# Side-chain changes in a nanobody against a winged helix-turn-helix domain

The starting design is a 119-residue nanobody that sets all three CDR loops against its target, a winged helix-turn-helix domain-containing protein from Bacillales. The structures and effects described here come from prediction rather than measurement, and real binding may differ.

Target: MACMTDTGHLSESAKKLLKSIEKDNLTAQEISKKVGLPLFKVRSSLREMEELDLVVKDGDKFKMAPRAKEYFG

Starting nanobody: QVQLVESGGGLVQPGGSLRLSCAASGSIVDFLKVGWYRQAPGEQRESVASMNSSGIINYADSVKGRFTISRDNAKNTVALQMNSLKPEDTAVYYCHAVSISRYELVFYWGQGTQVTVSS

The two are predicted to dock like this:
């Protein structure tokens, strides 16, 4: 998956995606525009991150999960 | 350091049931995700069932309605109830957990327990 490397580190695009929703709740389409990634890649990354409790879905919008802040310090 | 230990595997006839259990040395409430993967000979390891720290559960399509993941926070265990077993479910089943630290996700795997479904 493009979200993570084999060594347990988030990819650069995954980190950019997470930082884009650190302070705002955004739809997948809004995230795609903000970070410059194709929508299908954003949707795939969000699904993986929700399974890992790194993002929280609220309706059509996504926000950074509280546990994800532990990654960034 | 976290250790995961599976139990409950074995040989069962088609249509039978097994309950797998995974004991963790660390607190399972602290994991981002706990769950079960399986690997049959010659195949890639695949996710079977998982539960994240917010309580969201995911199942592989092939096991939906037949398998149930649960956890017991007091006993610090994760279980997989497997009903209506089929020969296709034959695999080594691994307990899996993910923790988080600064700039790292740490992945833990159990040793695996064999499940064999055969008449």
């Amino acid at each position: 998956m493009a979200c993570m490397t084999d060594t347990g580190h988030l990819s650069e695009s995954a980190k950019k995606l997470l930082k884009s929703i650190e302070k705002d709740n955004l739809t997948a389409q809004e995230i795609s525009k903000k970070v410059g990634l194709p929508l299908f890649k954003v949707r795939s990354s969000l699904r993986e991150m929700e399974e890992l409790d790194l993002v929280v879905k609220d309706g059509d919008k996504f926000k950074m999960a509280p546990r994800a802040k532990e990654y960034f310090g | 350091q976290v250790q995961l230990v599976e139990s409950g595997g074995g040989l069962v006839q088609p249509g039978g049931s097994l309950r797998l259990s995974c004991a963790a040395s660390g607190s399972i409430v602290d994991f981002l995700k706990v769950g079960w993967y399986r690997q049959a000979p010659g195949e890639q390891r695949e996710s079977v069932a998982s539960m994240n720290s917010s309580g969201i559960i995911n199942y592989a399509d092939s096991v939906k309605g037949r398998f149930t993941i649960s956890r017991d926070n007091a006993k610090n265990t994760v279980a997989l109830q497997m009903n209506s077993l089929k020969p296709e479910d034959t695999a080594v089943y691994y307990c899996h957990a993910v923790s988080i630290s600064r700039y790292e996700l740490v992945f833990y795997w159990g040793q695996g327990t064999q499940v064999t479904v055969s008449s």

Residues are numbered sequentially along each chain, not by an antibody scheme. In CDR1, the backbone of D30 hydrogen-bonds to target R67, L32 lies against that arginine, and K33 rests on target L52. CDR2 covers an acidic patch: S53 and S54 hydrogen-bond to target D53, N52 bonds to the backbone of target E50, and I56 and N58 lean on target E50 and E51, respectively.

CDR3 spans both ends of the target chain. V98 sits on target L52, I100 on target E70 and Y71, and R102 on target G73. Y103 rests on target Y71 and bonds through its backbone to that residue and to target H9, which E104 also touches. L105 shares a backbone hydrogen bond with target G8 and, with F107, covers target M4.

Each mutant is made from the incumbent, the best design so far, and judged against it.

## V29→S

With V29→S, predicted affinity holds about level. This CDR1 valine only grazes target R67, and serine does the same. The position seems too peripheral for the swap from a hydrophobic to a polar side chain to matter, and the starting design remains the incumbent.

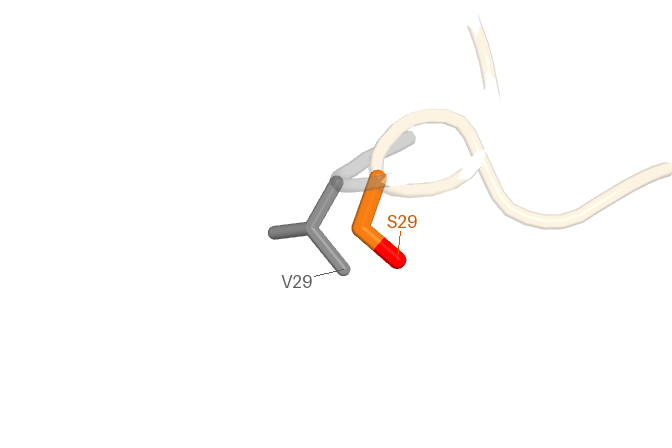
V29→S, with no target residue near enough to draw; in the close-ups, the old side chain is gray, the new one orange and target residues blue. In every panel, a dashed line is a polar contact in that particular model; some don't hold up in repeat predictions, and the text doesn't count them.

## I56→L

Set against the incumbent, the I56→L mutant is predicted to bind better. Both side chains lie against target E50 from CDR2, so the contacts alone do not explain the gain. Leucine branches farther from the backbone and may fit more comfortably along the glutamate's aliphatic stem. L56 is carried forward.

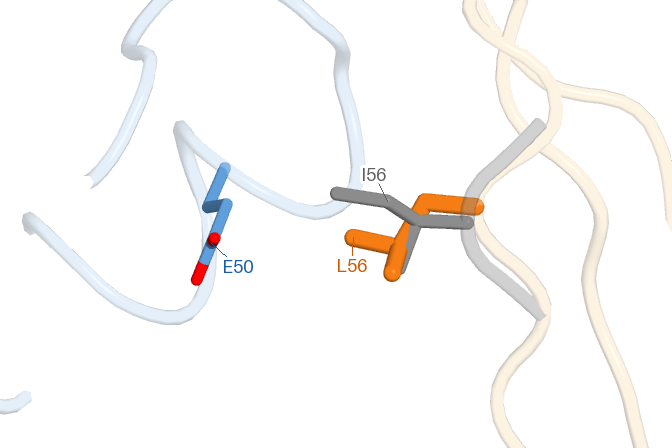
I56→L beside target E50.

## S53→N and S101→G

The outcome of S53→N with S101→G is a large loss in modelled binding. In the incumbent, binder S53 hydrogen-bonds to both target D53 and R67, whereas asparagine barely reaches either. Binder S54 also loses its backbone bond to target D53, and N58 and L105 come off target E51 and L10, respectively.

Position 101 in CDR3 only brushes target E70 and Y71, before and after. The disrupted CDR2 bonding is the likelier cause, though glycine could also loosen CDR3. Neither change is kept.

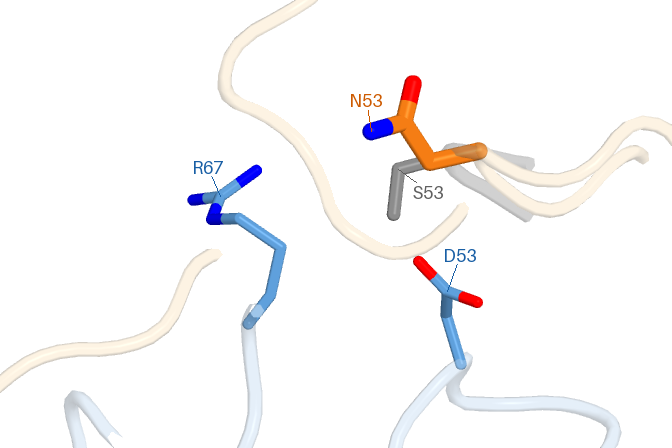
S53→N with target D53 and R67.

## S53→T and E104→T

Following S53→T and E104→T, the nanobody is predicted to bind far more weakly, and it has no reliable placement on the target. The new contacts therefore cannot be read. The serine bridged target D53 and R67, while the CDR3 glutamate only skimmed target G8, H9 and Y71. Threonine keeps a hydroxyl at 53, but its added methyl may crowd that site; the pair does not isolate this. The incumbent stands.

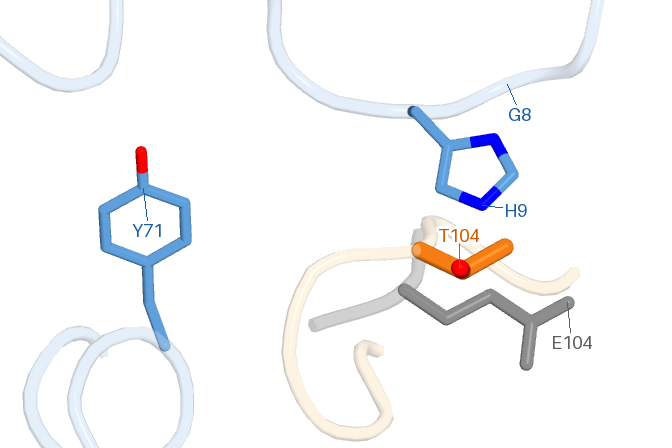
E104→T near target G8, H9 and Y71.

## V29→S and E104→R

As a result of V29→S and E104→R, predicted affinity increases. S29 just grazes target R67, where the incumbent's valine makes no steady contact. R104 settles against target G8, firming up the glutamate's glancing contact, although binder L105 lets go of target L10.

Since V29→S was neutral earlier, arginine is the likelier source of the gain, but it is not tested alone. Its long side chain may suit the exposed backbone around a glycine, and no salt bridge is seen. Both changes join L56 in the new incumbent.

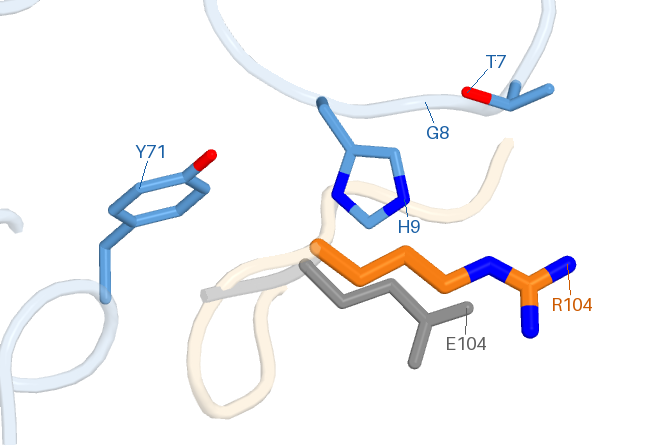
E104→R with target T7, G8, H9 and Y71.

## Y103→K and L105→F

Compared with the incumbent, the mutant carrying Y103→K and L105→F is about indistinguishable in predicted binding. Lysine keeps the backbone bond to target H9 but gives up the tyrosine's packing and bonding with target Y71. Phenylalanine keeps the leucine's contact with target M4 and backbone bond to G8, and extends to target L10 and L54.

Elsewhere, binder S53 draws closer to target D53 and I100 leaves target R67. Added hydrophobic contact may offset the lost hold on Y71, and the incumbent is unchanged.

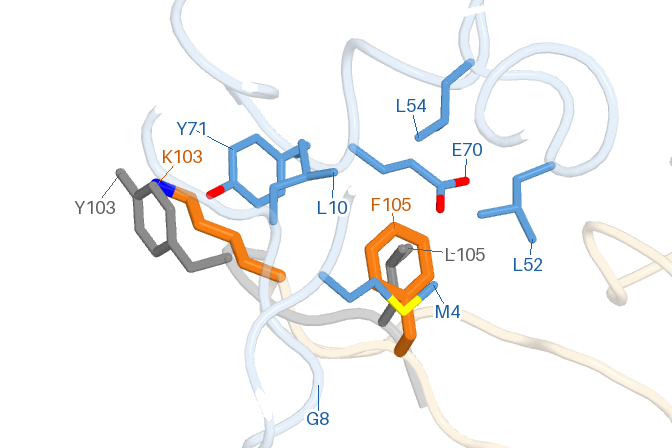
L105→F and Y103→K among target M4, G8, L10, L52, L54, E70 and Y71.

## L105→F

The outcome of L105→F alone is a loss in predicted binding. The ring touches much more than leucine does, adding packing against target G8, H9, L10, L52 and L54. But binder I100 shifts from target R67 and E70 toward F72, and Y103 loses its backbone-to-backbone bond with target Y71.

The larger ring seems to gain its contacts by displacing the rest of CDR3, a cost that may differ when lysine occupies 103. L105 stays.

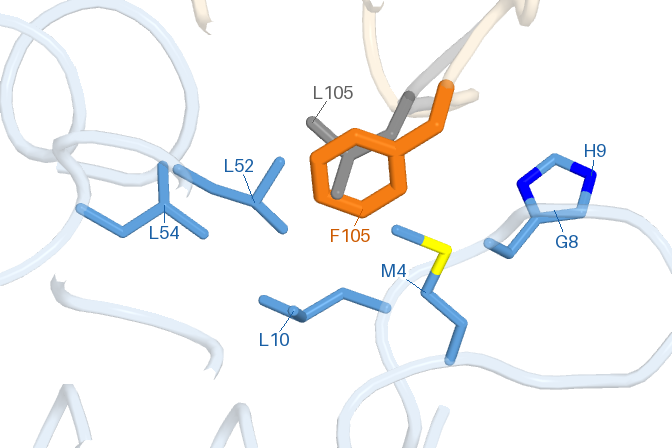
L105→F with target M4, G8, H9, L10, L52 and L54.

## Y103→K

Following Y103→K alone, the nanobody is expected to bind more weakly. The tyrosine rests on target Y71 with its backbone bonded to target H9 and Y71; lysine only skims these residues and F72. Binder I100 also leaves target R67.

The aromatic ring probably helps hold the backbone in bonding position. Y103→K and L105→F are each unfavorable yet about neutral together, so their effects do not simply add. Y103 stays.

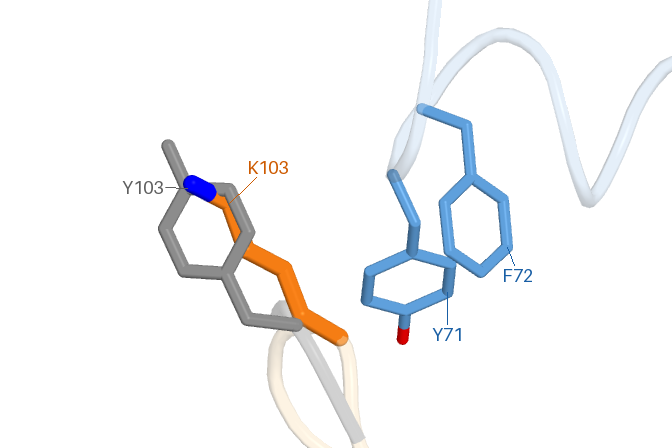
Y103→K beside target Y71 and F72.

## L32→Y

With L32→Y, predicted affinity decreases. The CDR1 leucine lies only against target R67. Tyrosine also reaches target L52, L54 and E70, and hydrogen-bonds to E70 and the backbone of R67.

Locally that looks attractive, but binder I100 loses target R67 and E70, and Y103 loses its backbone bond to target H9. The tyrosine appears to compete for surface that CDR3 already uses, so L32 is retained.

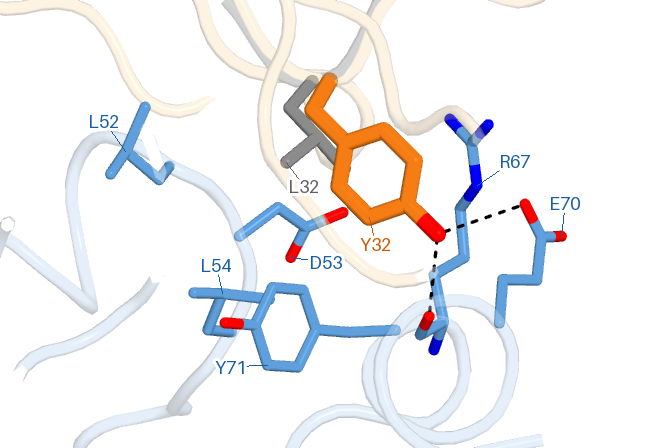
L32→Y among target L52, D53, L54, R67, E70 and Y71.

## S101→Y and Y103→P

Against the incumbent, the mutant with S101→Y and Y103→P is inferior in modelled binding. Y101 finds no steady partner, where serine brushed target E70 and Y71. P103 touches target H9 and keeps a backbone bond to Y71, but loses the bond to H9 and the ring's packing on Y71. Binder I100 comes away from target R67 and Y71.

Proline has no amide hydrogen to donate and restricts the backbone, which plausibly suits this position poorly, although Y101 may share the cost. Neither is kept.

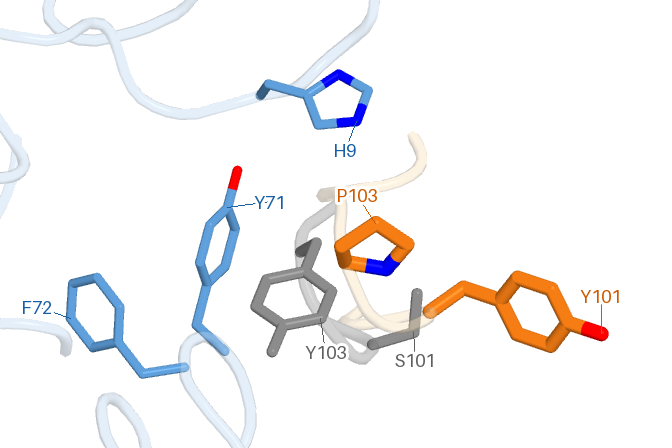
Y103→P and S101→Y with target H9, Y71 and F72.

## R102→G and Y103→G

The outcome of R102→G with Y103→G is a large predicted loss. The incumbent's R102 only grazes target E70, Y71 and G73, and glycine makes no steady contact. G103 retains just a faint touch on target H9, Y71 and F72, without the tyrosine's packing or backbone bonds.

Binder I100 slides from target R67 and E70 toward F72, and even S54 in CDR2 loses its backbone bond to target D53. Adjacent glycines probably leave CDR3 too flexible, on top of removing the ring. The incumbent stands.

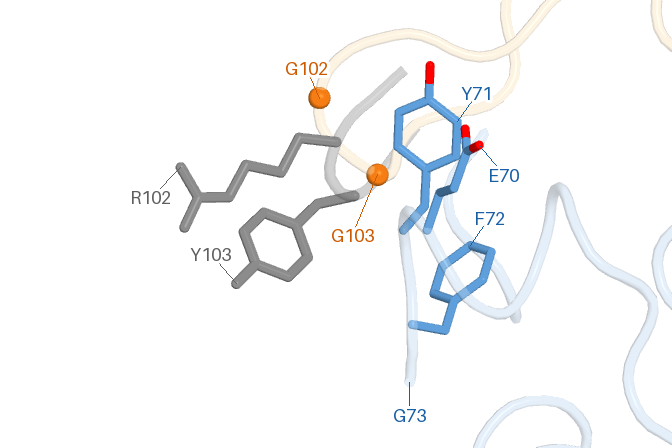
Y103→G and R102→G near target E70, Y71, F72 and G73.

## S99→A

Following S99→A, the nanobody is predicted to bind more weakly. Neither side chain makes steady contact with the target, yet neighboring I100 loses target R67 and E70, and Y103 loses its backbone-to-backbone bond with target Y71. The effect looks indirect: the serine hydroxyl may help shape CDR3 from within. S99 is retained.

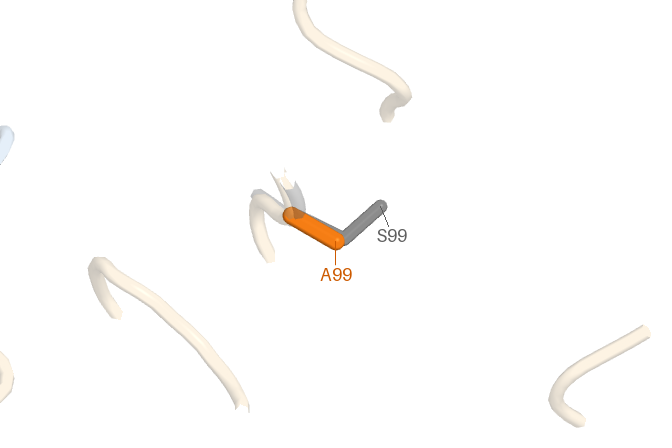
S99→A, with no target residue close enough to be drawn.

## L32→Y and N58→H

As a result of L32→Y and N58→H, computed affinity falls sharply. Y32 again spreads from target R67 to L52, L54 and E70, with the same hydrogen bonds, and binder I100 again loses R67. Y103 loses its backbone-to-backbone bond with target Y71. In CDR2, H58 barely meets target E51, on which asparagine rested.

The drop exceeds that of L32→Y alone, suggesting that histidine adds a cost, at least alongside Y32. Neither change is kept.

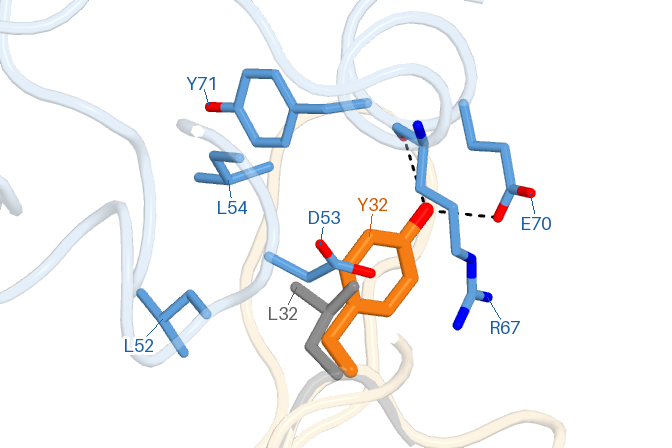
L32→Y with target L52, D53, L54, R67, E70 and Y71 around it.

## L32→F and S53→D

Set against the incumbent, the mutant with L32→F and S53→D is far inferior in predicted binding, and no trustworthy arrangement of the complex emerges. The original leucine and serine both engage target R67, and the serine also bonds to target D53.

An aspartate here would put negative charge beside that target carboxylate, while phenylalanine could crowd CDR3 as tyrosine seems to. Both explanations are inferences from the incumbent, which stays in place.

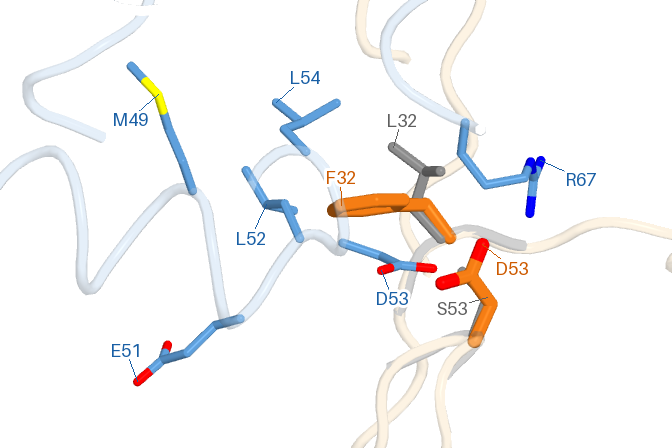
L32→F and S53→D laid onto the earlier design's pose, with target M49, E51, L52, D53, L54 and R67.

## S53→T and Y103→Q

The outcome of S53→T with Y103→Q is a large loss in predicted binding, again without a dependable pose. The changes replace both the serine bridging target D53 and R67 and the ring resting on target Y71. Both mutants containing T53 fare this way, which casts suspicion on threonine, though glutamine may contribute. Neither is carried forward.

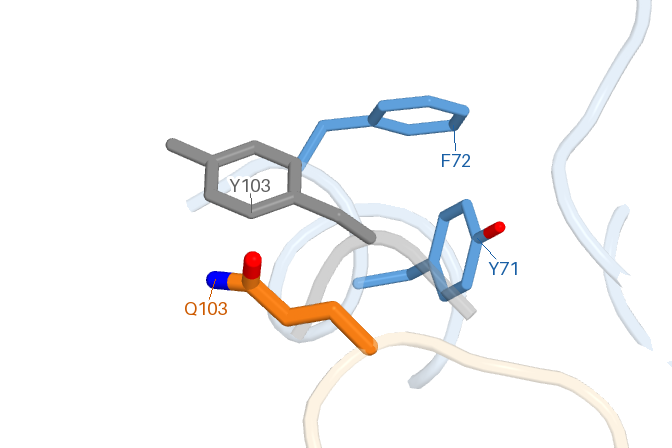
Y103→Q beside target Y71 and F72.

## N58→F and R102→F

Following N58→F and R102→F, the nanobody is expected to bind more weakly. F58 keeps the asparagine's contact with target E51 and adds E50, though acidic residues offer a phenyl ring little polar complementarity. F102 loses the arginine's light touch on target E70, Y71 and G73.

Binder I100 again leaves target R67 and E70, and Y103 loses its backbone-to-backbone bond with target Y71. The cost cannot be assigned to either change, and the incumbent stands.

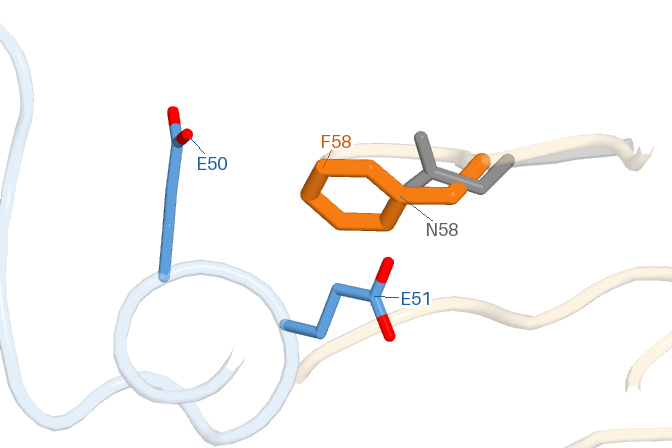
N58→F with target E50 and E51.

## The final design and what the target wants

The best design overall carries V29→S, I56→L and E104→R. It is predicted to bind far better than the start, with moderate confidence in the modelled interface.

Final nanobody: QVQLVESGGGLVQPGGSLRLSCAASGSISDFLKVGWYRQAPGEQRESVASMNSSGLINYADSVKGRFTISRDNAKNTVALQMNSLKPEDTAVYYCHAVSISRYRLVFYWGQGTQVTVSS

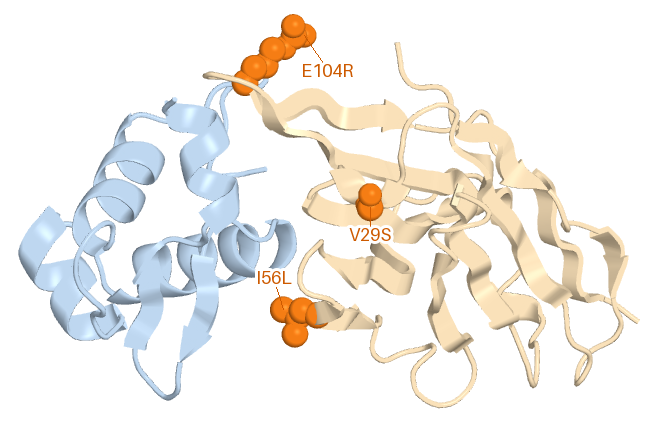
The whole final complex, with the target pale blue, the binder pale orange and side chains that differ from the start as orange spheres.

At the target's acidic patch, the predictions favor small polar side chains, with binder N52, S53 and S54 bonding to target E50 and D53. Serine at 53 also reaches target R67, and every mutant replacing it fares far worse, though always with a second change. Leucine at 56 suits target E50, and neither ring tried at 58 appears in an improved design.

Around target R67, E70 and Y71, the predictions favor aliphatic L32 and I100, supported by S99, and an aromatic Y103 with its backbone bonded to target H9 and Y71. Along the target's N-terminal loop, they favor R104 against G8, with L105 and F107 covering M4. Position 29 accepts valine or serine.

The changes to avoid are larger or acidic residues at 53, glycines or proline at the CDR3 tip, and an aromatic ring added on its own at 32 or 105. Such rings gain contacts while I100 and Y103 lose theirs, and in these predictions keeping CDR3 seated matters more than touching more of the target.